Engineer: The target is the Enterococcus TdcF protein: MAIYTDTKIAQGPFLFISGQTPSQDGATPEDPQEQTTIVLKKIEQLLSANQLSWSSVVKMTVFLTDAAYLAAVRTAFTTILAENKPAMSLVIVAGLVAPEFKVEIDAQATLA

The starting antibody Fv is: VH: QVQLQESGPGLVKPSETLSLTCTVSGFSSKNYFDHWVRQAPGKGLEWLGVIYSSGGTYYNTPFTSRLTISVDTSKNQFSLKLSSVTAADTAVYYCARSEGKAIDHWGQGTLVTVSS VL: EIVLTQSPDFQSVTPKEKVTITCRASQSVIIMLHWYQQKPDQSPKLLIKHASTLESGIPSRFSGSGSGTDFTLTINSLEAEDAATYYCQQNIGWPTTFGQGTKLEIK

The predicted pose of the binder on its target:
Amino acid sequence: MAIYTDTKIAQGPFLFISGQTPSQDGATPEDPQEQTTIVLKKIEQLLSANQLSWSSVVKMTVFLTDAAYLAAVRTAFTTILAENKPAMSLVIVAGLVAPEFKVEIDAQATLA
Amino acid sequence: QVQLQESGPGLVKPSETLSLTCTVSGFSSKNYFDHWVRQAPGKGLEWLGVIYSSGGTYYNTPFTSRLTISVDTSKNQFSLKLSSVTAADTAVYYCARSEGKAIDHWGQGTLVTVSS
Amino acid sequence: EIVLTQSPDFQSVTPKEKVTITCRASQSVIIMLHWYQQKPDQSPKLLIKHASTLESGIPSRFSGSGSGTDFTLTINSLEAEDAATYYCQQNIGWPTTFGQGTKLEIK
């Protein structure tokens, strides 16, 4: 049940997407799955604004504040990315910029 | 193999709403952009707008006040509504699909004439 | 809005000869420039994507080059079936736009 691939070959030009937080309209939900859904939907909007989709994504980095959130994160990825599997680093960090943030994700995509 | 087919009335009266549907069949990825492109007789291709598979729309600037693109996933269809039409809107209308890049699947096109 | 200007608008060409069509963008599109062929009474057909990548099933006599603002479609040995109108299209961002078209006719 992997949500990633070990390798992905791509050529440029590339789109780099800054880390997206789970804050939306000044609010952050408590549930880590809902937080992940917000983050992924923000990334999806940035992709589509550049004529790209999830199939264009080469690499993602997922930052979590607690390993207990892993199942919720995997569920959100499976739901939103479906069959698309980017290369990925998923890491547990001591904290994010606000204490209520449980997840942050950045991405790299190819325009080619 | 994705296939697209336009349907709708071939004649529309001035000031009324042009309404077309594109039926999509065949196998495709879950992430795609569905486009409407038109071509006035003897003229070039004009991109009208697009709907992304997760629902966002992007419209060409001249059409932002008149154009609505929507999707009905239960019927594998997406549609075009263009309000307040004039003779200048007479064209062949194409539905098309891209999977995040160049437009690689096109319908056959349907002529819509705007006339009294 | 990014304007694409093709040259020439029309060209009468001889079979077996090399044909060159240009497309100039009003600002850089990097390599996000695609070429389409449209035969009379038919839908457009994708020929080349990302300036130079030939679409599957397209004859190798077609090629594309360029980056930034200046792009070229080349047909190295023209065949009668290549009589058509050719369009460039950019999709670096929304809205996507097409060039005005170049019509090739066989002499």

How does it sit?

Analyst: Every structure and effect on binding here comes from computation, not experiment. Numbering is sequential along each chain; antibody residues carry VH or VL, and all others are the target's.

VH Phe33, VH Tyr52, VH Tyr58 and VL Trp94 gather around the helix bearing Glu44, Ser48 and Ala49. The third VL binding loop hydrogen-bonds to Gln51 just beyond it, while the first rests against Pro13 and Leu111.

Engineer: What does VH Tyr52Glu + VH Tyr58Arg + VL Trp94Val do?

Analyst: VH Tyr52 hydrogen-bonds to Glu44, VH Tyr58 to Ser48 and the Ala49 backbone, and VL Trp94 to the Ser48 backbone. The mutant ranks lower than the start and cannot be placed reliably. Removing three aromatics from the helix probably costs too much packing.

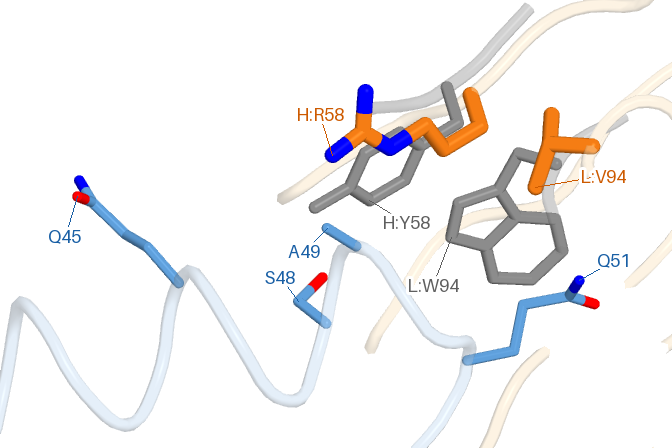
VH Tyr58Arg and VL Trp94Val near Ser48, Ala49 and Gln51, with old side chains gray, new ones orange and target residues blue. These views use one predicted model apiece and draw its polar contacts as dashes; only those that persist from model to model count as bonds in the text.

Engineer: And VH Asn31Ser + VL Ile30Phe + VL Met32Arg?

Analyst: VH Asn31 only grazes the target, VL Ile30 touches Pro13, and VL Met32 lies against Leu111. Predicted affinity increases greatly, making this the best design so far. VL Phe30 stays on Pro13, while VL Arg32 keeps the Leu111 contact and hydrogen-bonds to the Gln51 and Leu111 backbones. Arginine suits exposed carbonyls, which may explain the gain, though no single mutation is isolated.

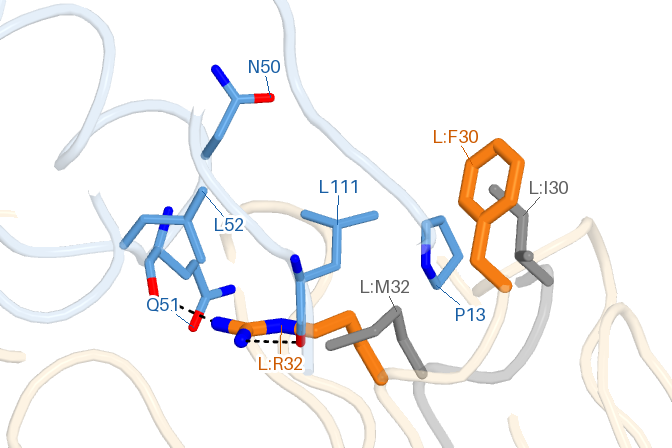
VL Met32Arg and VL Ile30Phe with Pro13, Gln51 and Leu111.

Engineer: What about adding VH Ser98Arg?

Analyst: The serine has no stable target contact. This mutant ranks higher and is carried forward. VH Arg98 hydrogen-bonds to both the backbone and side chain of Gln51, apparently spanning a gap that serine cannot.

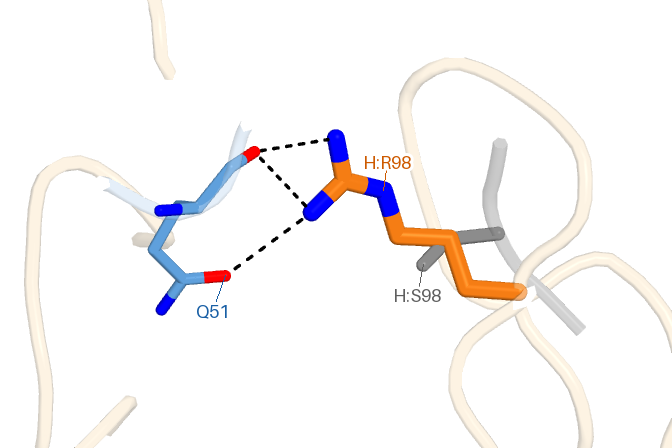
VH Ser98Arg beside Gln51.

Engineer: How does VL Phe30Trp fare?

Analyst: The phenylalanine rests on Pro13. Predicted affinity decreases, so it stays. Tryptophan reaches Leu111 too, but VL Ile92 loses its contact there and VL Arg32 loses its bond to Gln51. The bigger ring may crowd its neighbours.

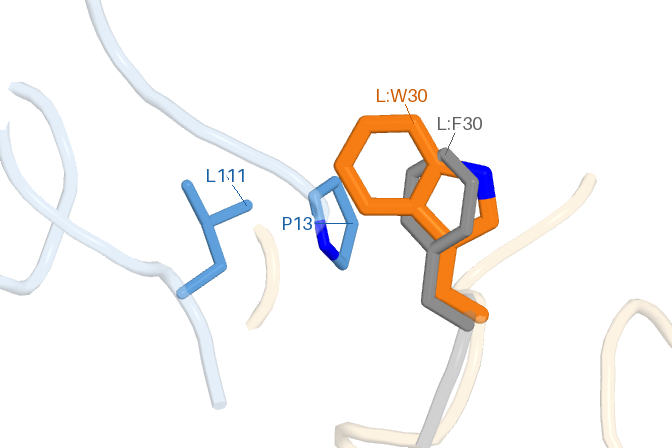
VL Phe30Trp with Pro13 and Leu111.

Engineer: And VH Phe33His + VL Ile31Trp + VL His50Val?

Analyst: VH Phe33 covers Ser48 and Gln51, and both VL residues touch Ala112. The mutant ranks far lower. VH His33 hydrogen-bonds to Ser48 but leaves Gln51, neither VL replacement holds Ala112, and VH Tyr52 and VH Tyr58 each lose a hydrogen bond. The damage is plausibly spread over both chains.

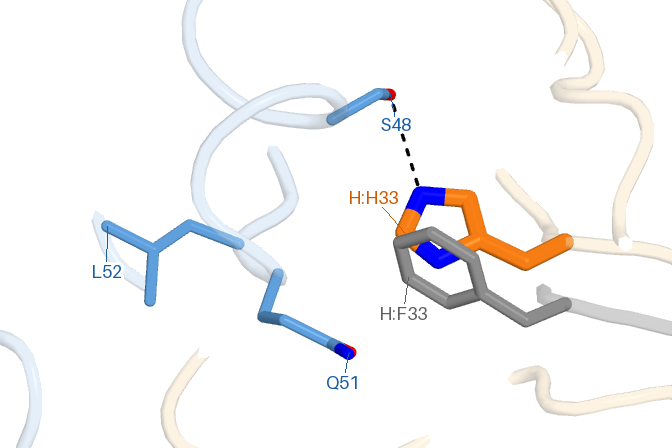
VH Phe33His with Ser48, Gln51 and Leu52.

Engineer: What happens with VH Lys30Arg + VH Tyr52Phe + VL Arg32Asn?

Analyst: VH Lys30 bonds to the Thr79 backbone, VH Tyr52 to Glu44, and VL Arg32 to the Gln51 and Leu111 backbones. Predicted affinity is about unchanged, and the mutant is not kept. VH Arg30 adds contact with Ala82 and VH Ser54 bonds to Ser48, but VH Phe52 leaves Glu44, VL Asn32 bonds only to Leu111, and VH Tyr58 loses its hydrogen bonds. Gains and losses may cancel.

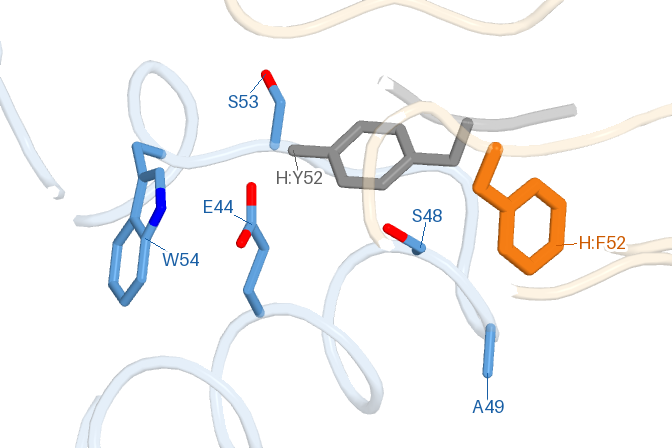
VH Tyr52Phe near Glu44, Ser48 and Ala49.

Engineer: And VH Lys30Arg + VH Tyr58Thr?

Analyst: The lysine bonds to Thr79, and the tyrosine holds Ser48 and Ala49. Predicted affinity increases, and this becomes the best design so far. VH Arg30 keeps Thr79 and adds Ala82. VH Thr58 makes no lasting contact, but VH Tyr52 shifts from Glu44 to Ala49, and VH Ser54 bonds to Ser48. Removing the bulky ring may let that loop settle against the helix.

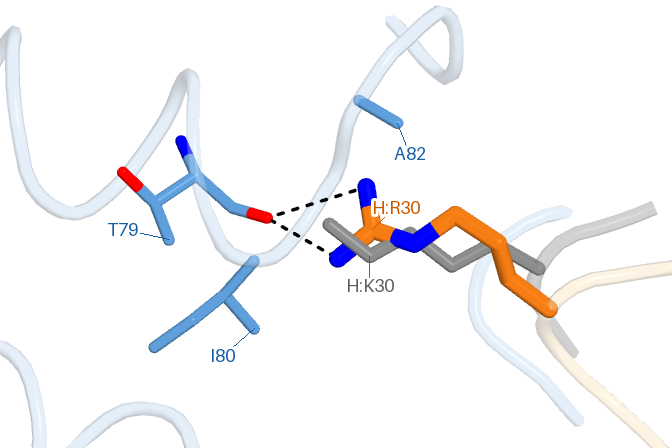
VH Lys30Arg with Thr79, Ile80 and Ala82.

Engineer: From there, VH Tyr52Gln + VH Arg98Phe?

Analyst: The tyrosine lies along Gln45, Ser48 and Ala49, and the arginine bonds to Gln51. This pair ranks far lower. VH Gln52 trades that packing for a hydrogen bond to Ser48, and VH Phe98, unable to donate such bonds, only brushes Gln51. Either loss could matter.

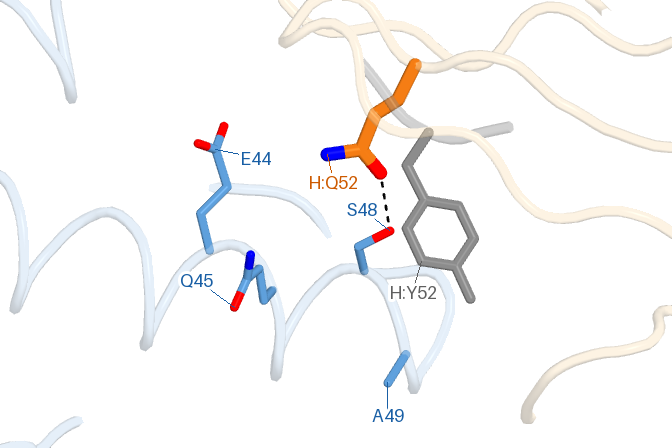
VH Tyr52Gln near Gln45, Ser48 and Ala49.

Engineer: What of VH Phe33Thr + VL Asn91Thr?

Analyst: VH Phe33 sits on Ser48 and Gln51, while VL Asn91 now hardly reaches Gln51. Predicted affinity decreases sharply, and no dependable pose emerges. The missing ring is the likelier cause, though this pair cannot establish that.

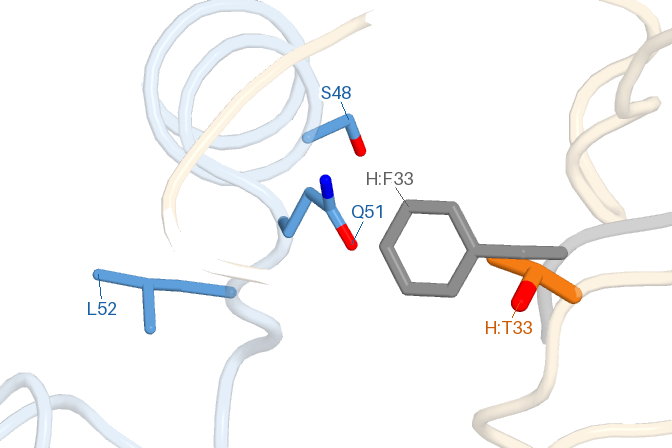
VH Phe33Thr with Ser48, Gln51 and Leu52.

Engineer: And VL Asn91Leu + VL Ile92Leu + VL Trp94Ser?

Analyst: VL Asn91 skims Gln51, VL Ile92 touches Leu111, and VL Trp94 covers Ala49 and Gln51 while bonding to the Ser48 backbone. The mutant ranks much lower. Both leucines behave like their predecessors, but VL Ser94 disengages and VH Arg98 loses its bond to the Gln51 side chain. That suggests, without isolating it, a need for the tryptophan.

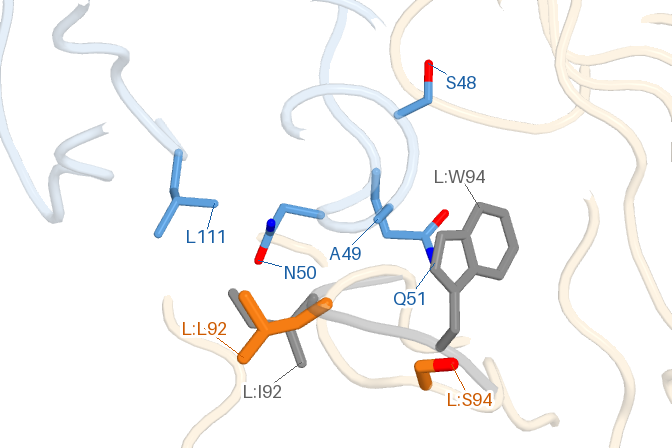
VL Trp94Ser and VL Ile92Leu with Ser48, Ala49, Gln51 and Leu111.

Engineer: What does the reversal VH Arg30Lys show?

Analyst: The arginine bonds to Thr79 and touches Ala82. The ranking hardly moves, and arginine stays. Lysine keeps only the backbone bond, so Ala82 seems dispensable, pointing to VH Tyr58Thr as the source of the earlier gain.

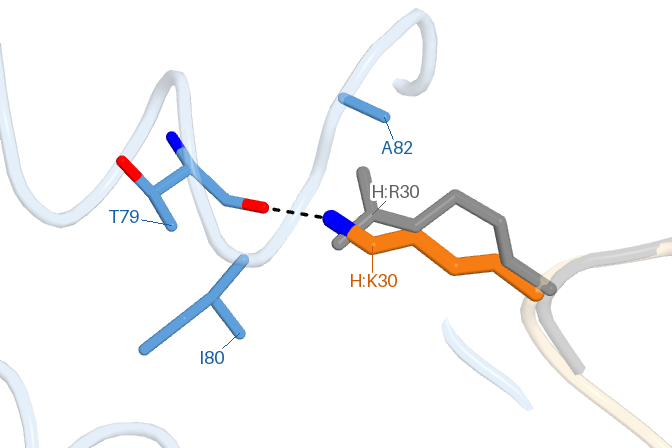
VH Arg30Lys with Thr79, Ile80 and Ala82.

Engineer: And VH Phe33Ser alone?

Analyst: The ring lies over Ser48 and Gln51. Without it, predicted affinity decreases steeply and the pose becomes uncertain. This isolates the position: a small polar side chain probably cannot replace that broad packing surface.

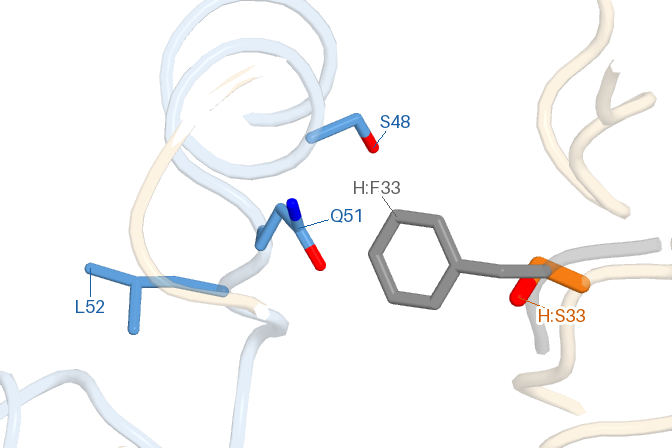
VH Phe33Ser with Ser48, Gln51 and Leu52.

Engineer: How about VH Tyr52Phe alone?

Analyst: The tyrosine contacts Gln45, Ser48 and Ala49. The mutant ranks about level and is not adopted. Phenylalanine retains Ser48 and Ala49, suggesting that the hydroxyl contributes little.

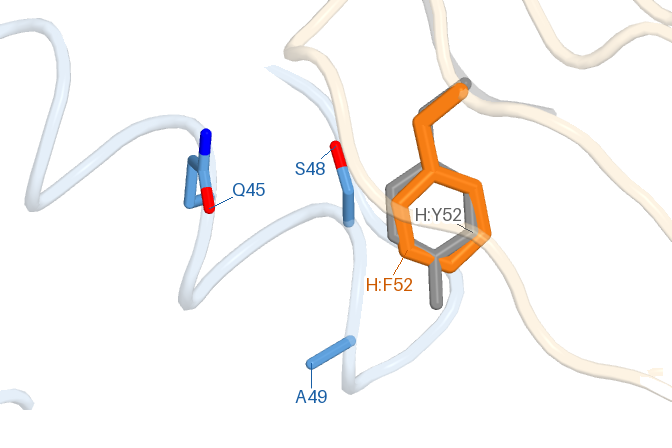
VH Tyr52Phe with Gln45, Ser48 and Ala49.

Engineer: And VH Ser31Asn + VH Thr58Asp?

Analyst: The serine grazes Ser53, and the threonine has no regular partner. Predicted affinity holds roughly steady, so neither mutation is kept. VH Asn31 leans on Ser53, while VH Asp58 remains unengaged. Both positions seem tolerant of these small polar residues.

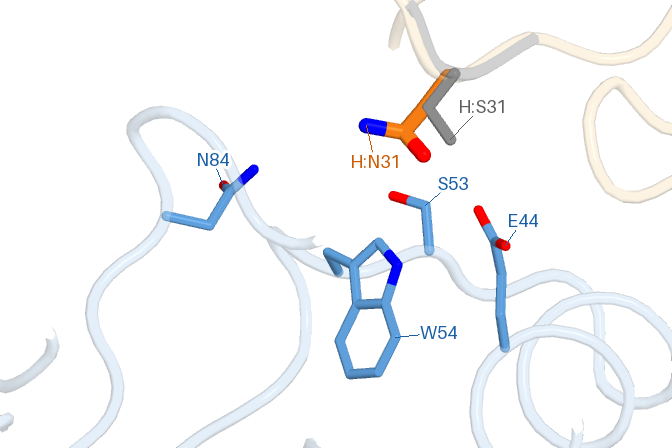
VH Ser31Asn near Glu44, Ser53 and Trp54.

Engineer: What about VH Arg98Gln + VL Gly93Arg + VL Thr96Val?

Analyst: All three face Gln51: VH Arg98 bonds through its side chain, VL Gly93 through its backbone, and VL Thr96 scarcely reaches it. Predicted affinity decreases greatly. The VL contacts persist, but VH Gln98 loses hold and VH Tyr52 leaves Ala49. Glutamine is probably too short, although replacing the flexible glycine could also hurt.

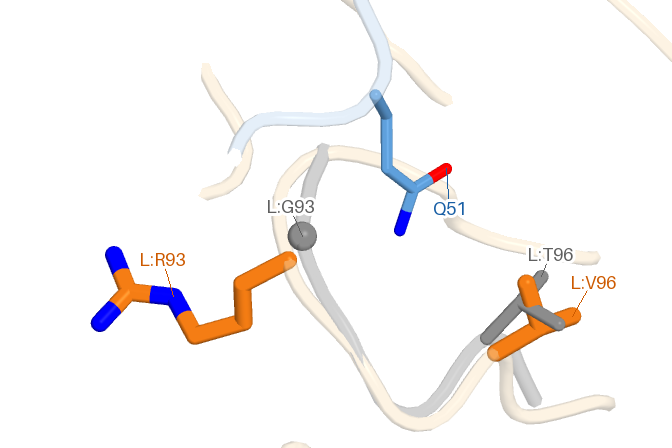
VL Gly93Arg and VL Thr96Val beside Gln51.

Engineer: Which design ranks highest overall?

Analyst: The one carrying VH Lys30Arg + VH Asn31Ser + VH Tyr58Thr + VH Ser98Arg + VL Ile30Phe + VL Met32Arg. It ranks far higher than the start, with a confidently predicted interface: VH: QVQLQESGPGLVKPSETLSLTCTVSGFSSRSYFDHWVRQAPGKGLEWLGVIYSSGGTTYNTPFTSRLTISVDTSKNQFSLKLSSVTAADTAVYYCARREGKAIDHWGQGTLVTVSS VL: EIVLTQSPDFQSVTPKEKVTITCRASQSVFIRLHWYQQKPDQSPKLLIKHASTLESGIPSRFSGSGSGTDFTLTINSLEAEDAATYYCQQNIGWPTTFGQGTKLEIK

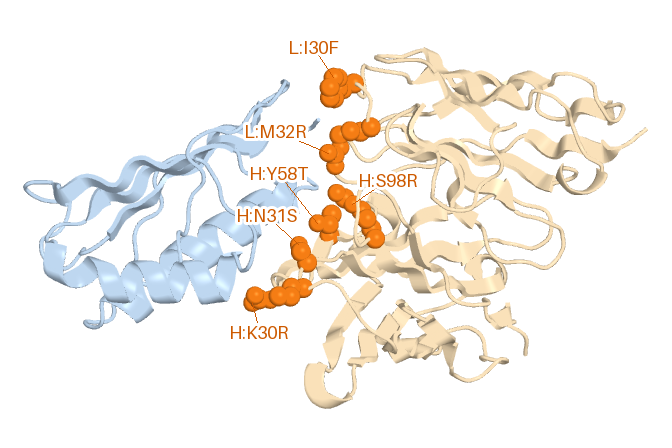
The final complex, with the target pale blue, the binder pale orange and side chains that differ from the start as orange spheres.

Engineer: What does this target want from a binder?

Analyst: The predictions favor long hydrogen-bond donors around Gln51: VH Arg98, and probably VL Arg32, which bridges to the Leu111 backbone, with support from the VL Gly93 backbone. They favor aromatics over Ser48, Ala49 and Gln51: VH Phe33, VL Trp94, and tyrosine or phenylalanine at VH position 52. VL Phe30 suits the patch around Pro13 and Leu111. VH position 58 does better with a small residue, and either lysine or arginine at VH position 30 serves the Thr79 backbone.

They disfavor small polar replacements for VH Phe33, tryptophan at VL position 30, and combinations that remove VH Arg98 or VL Trp94.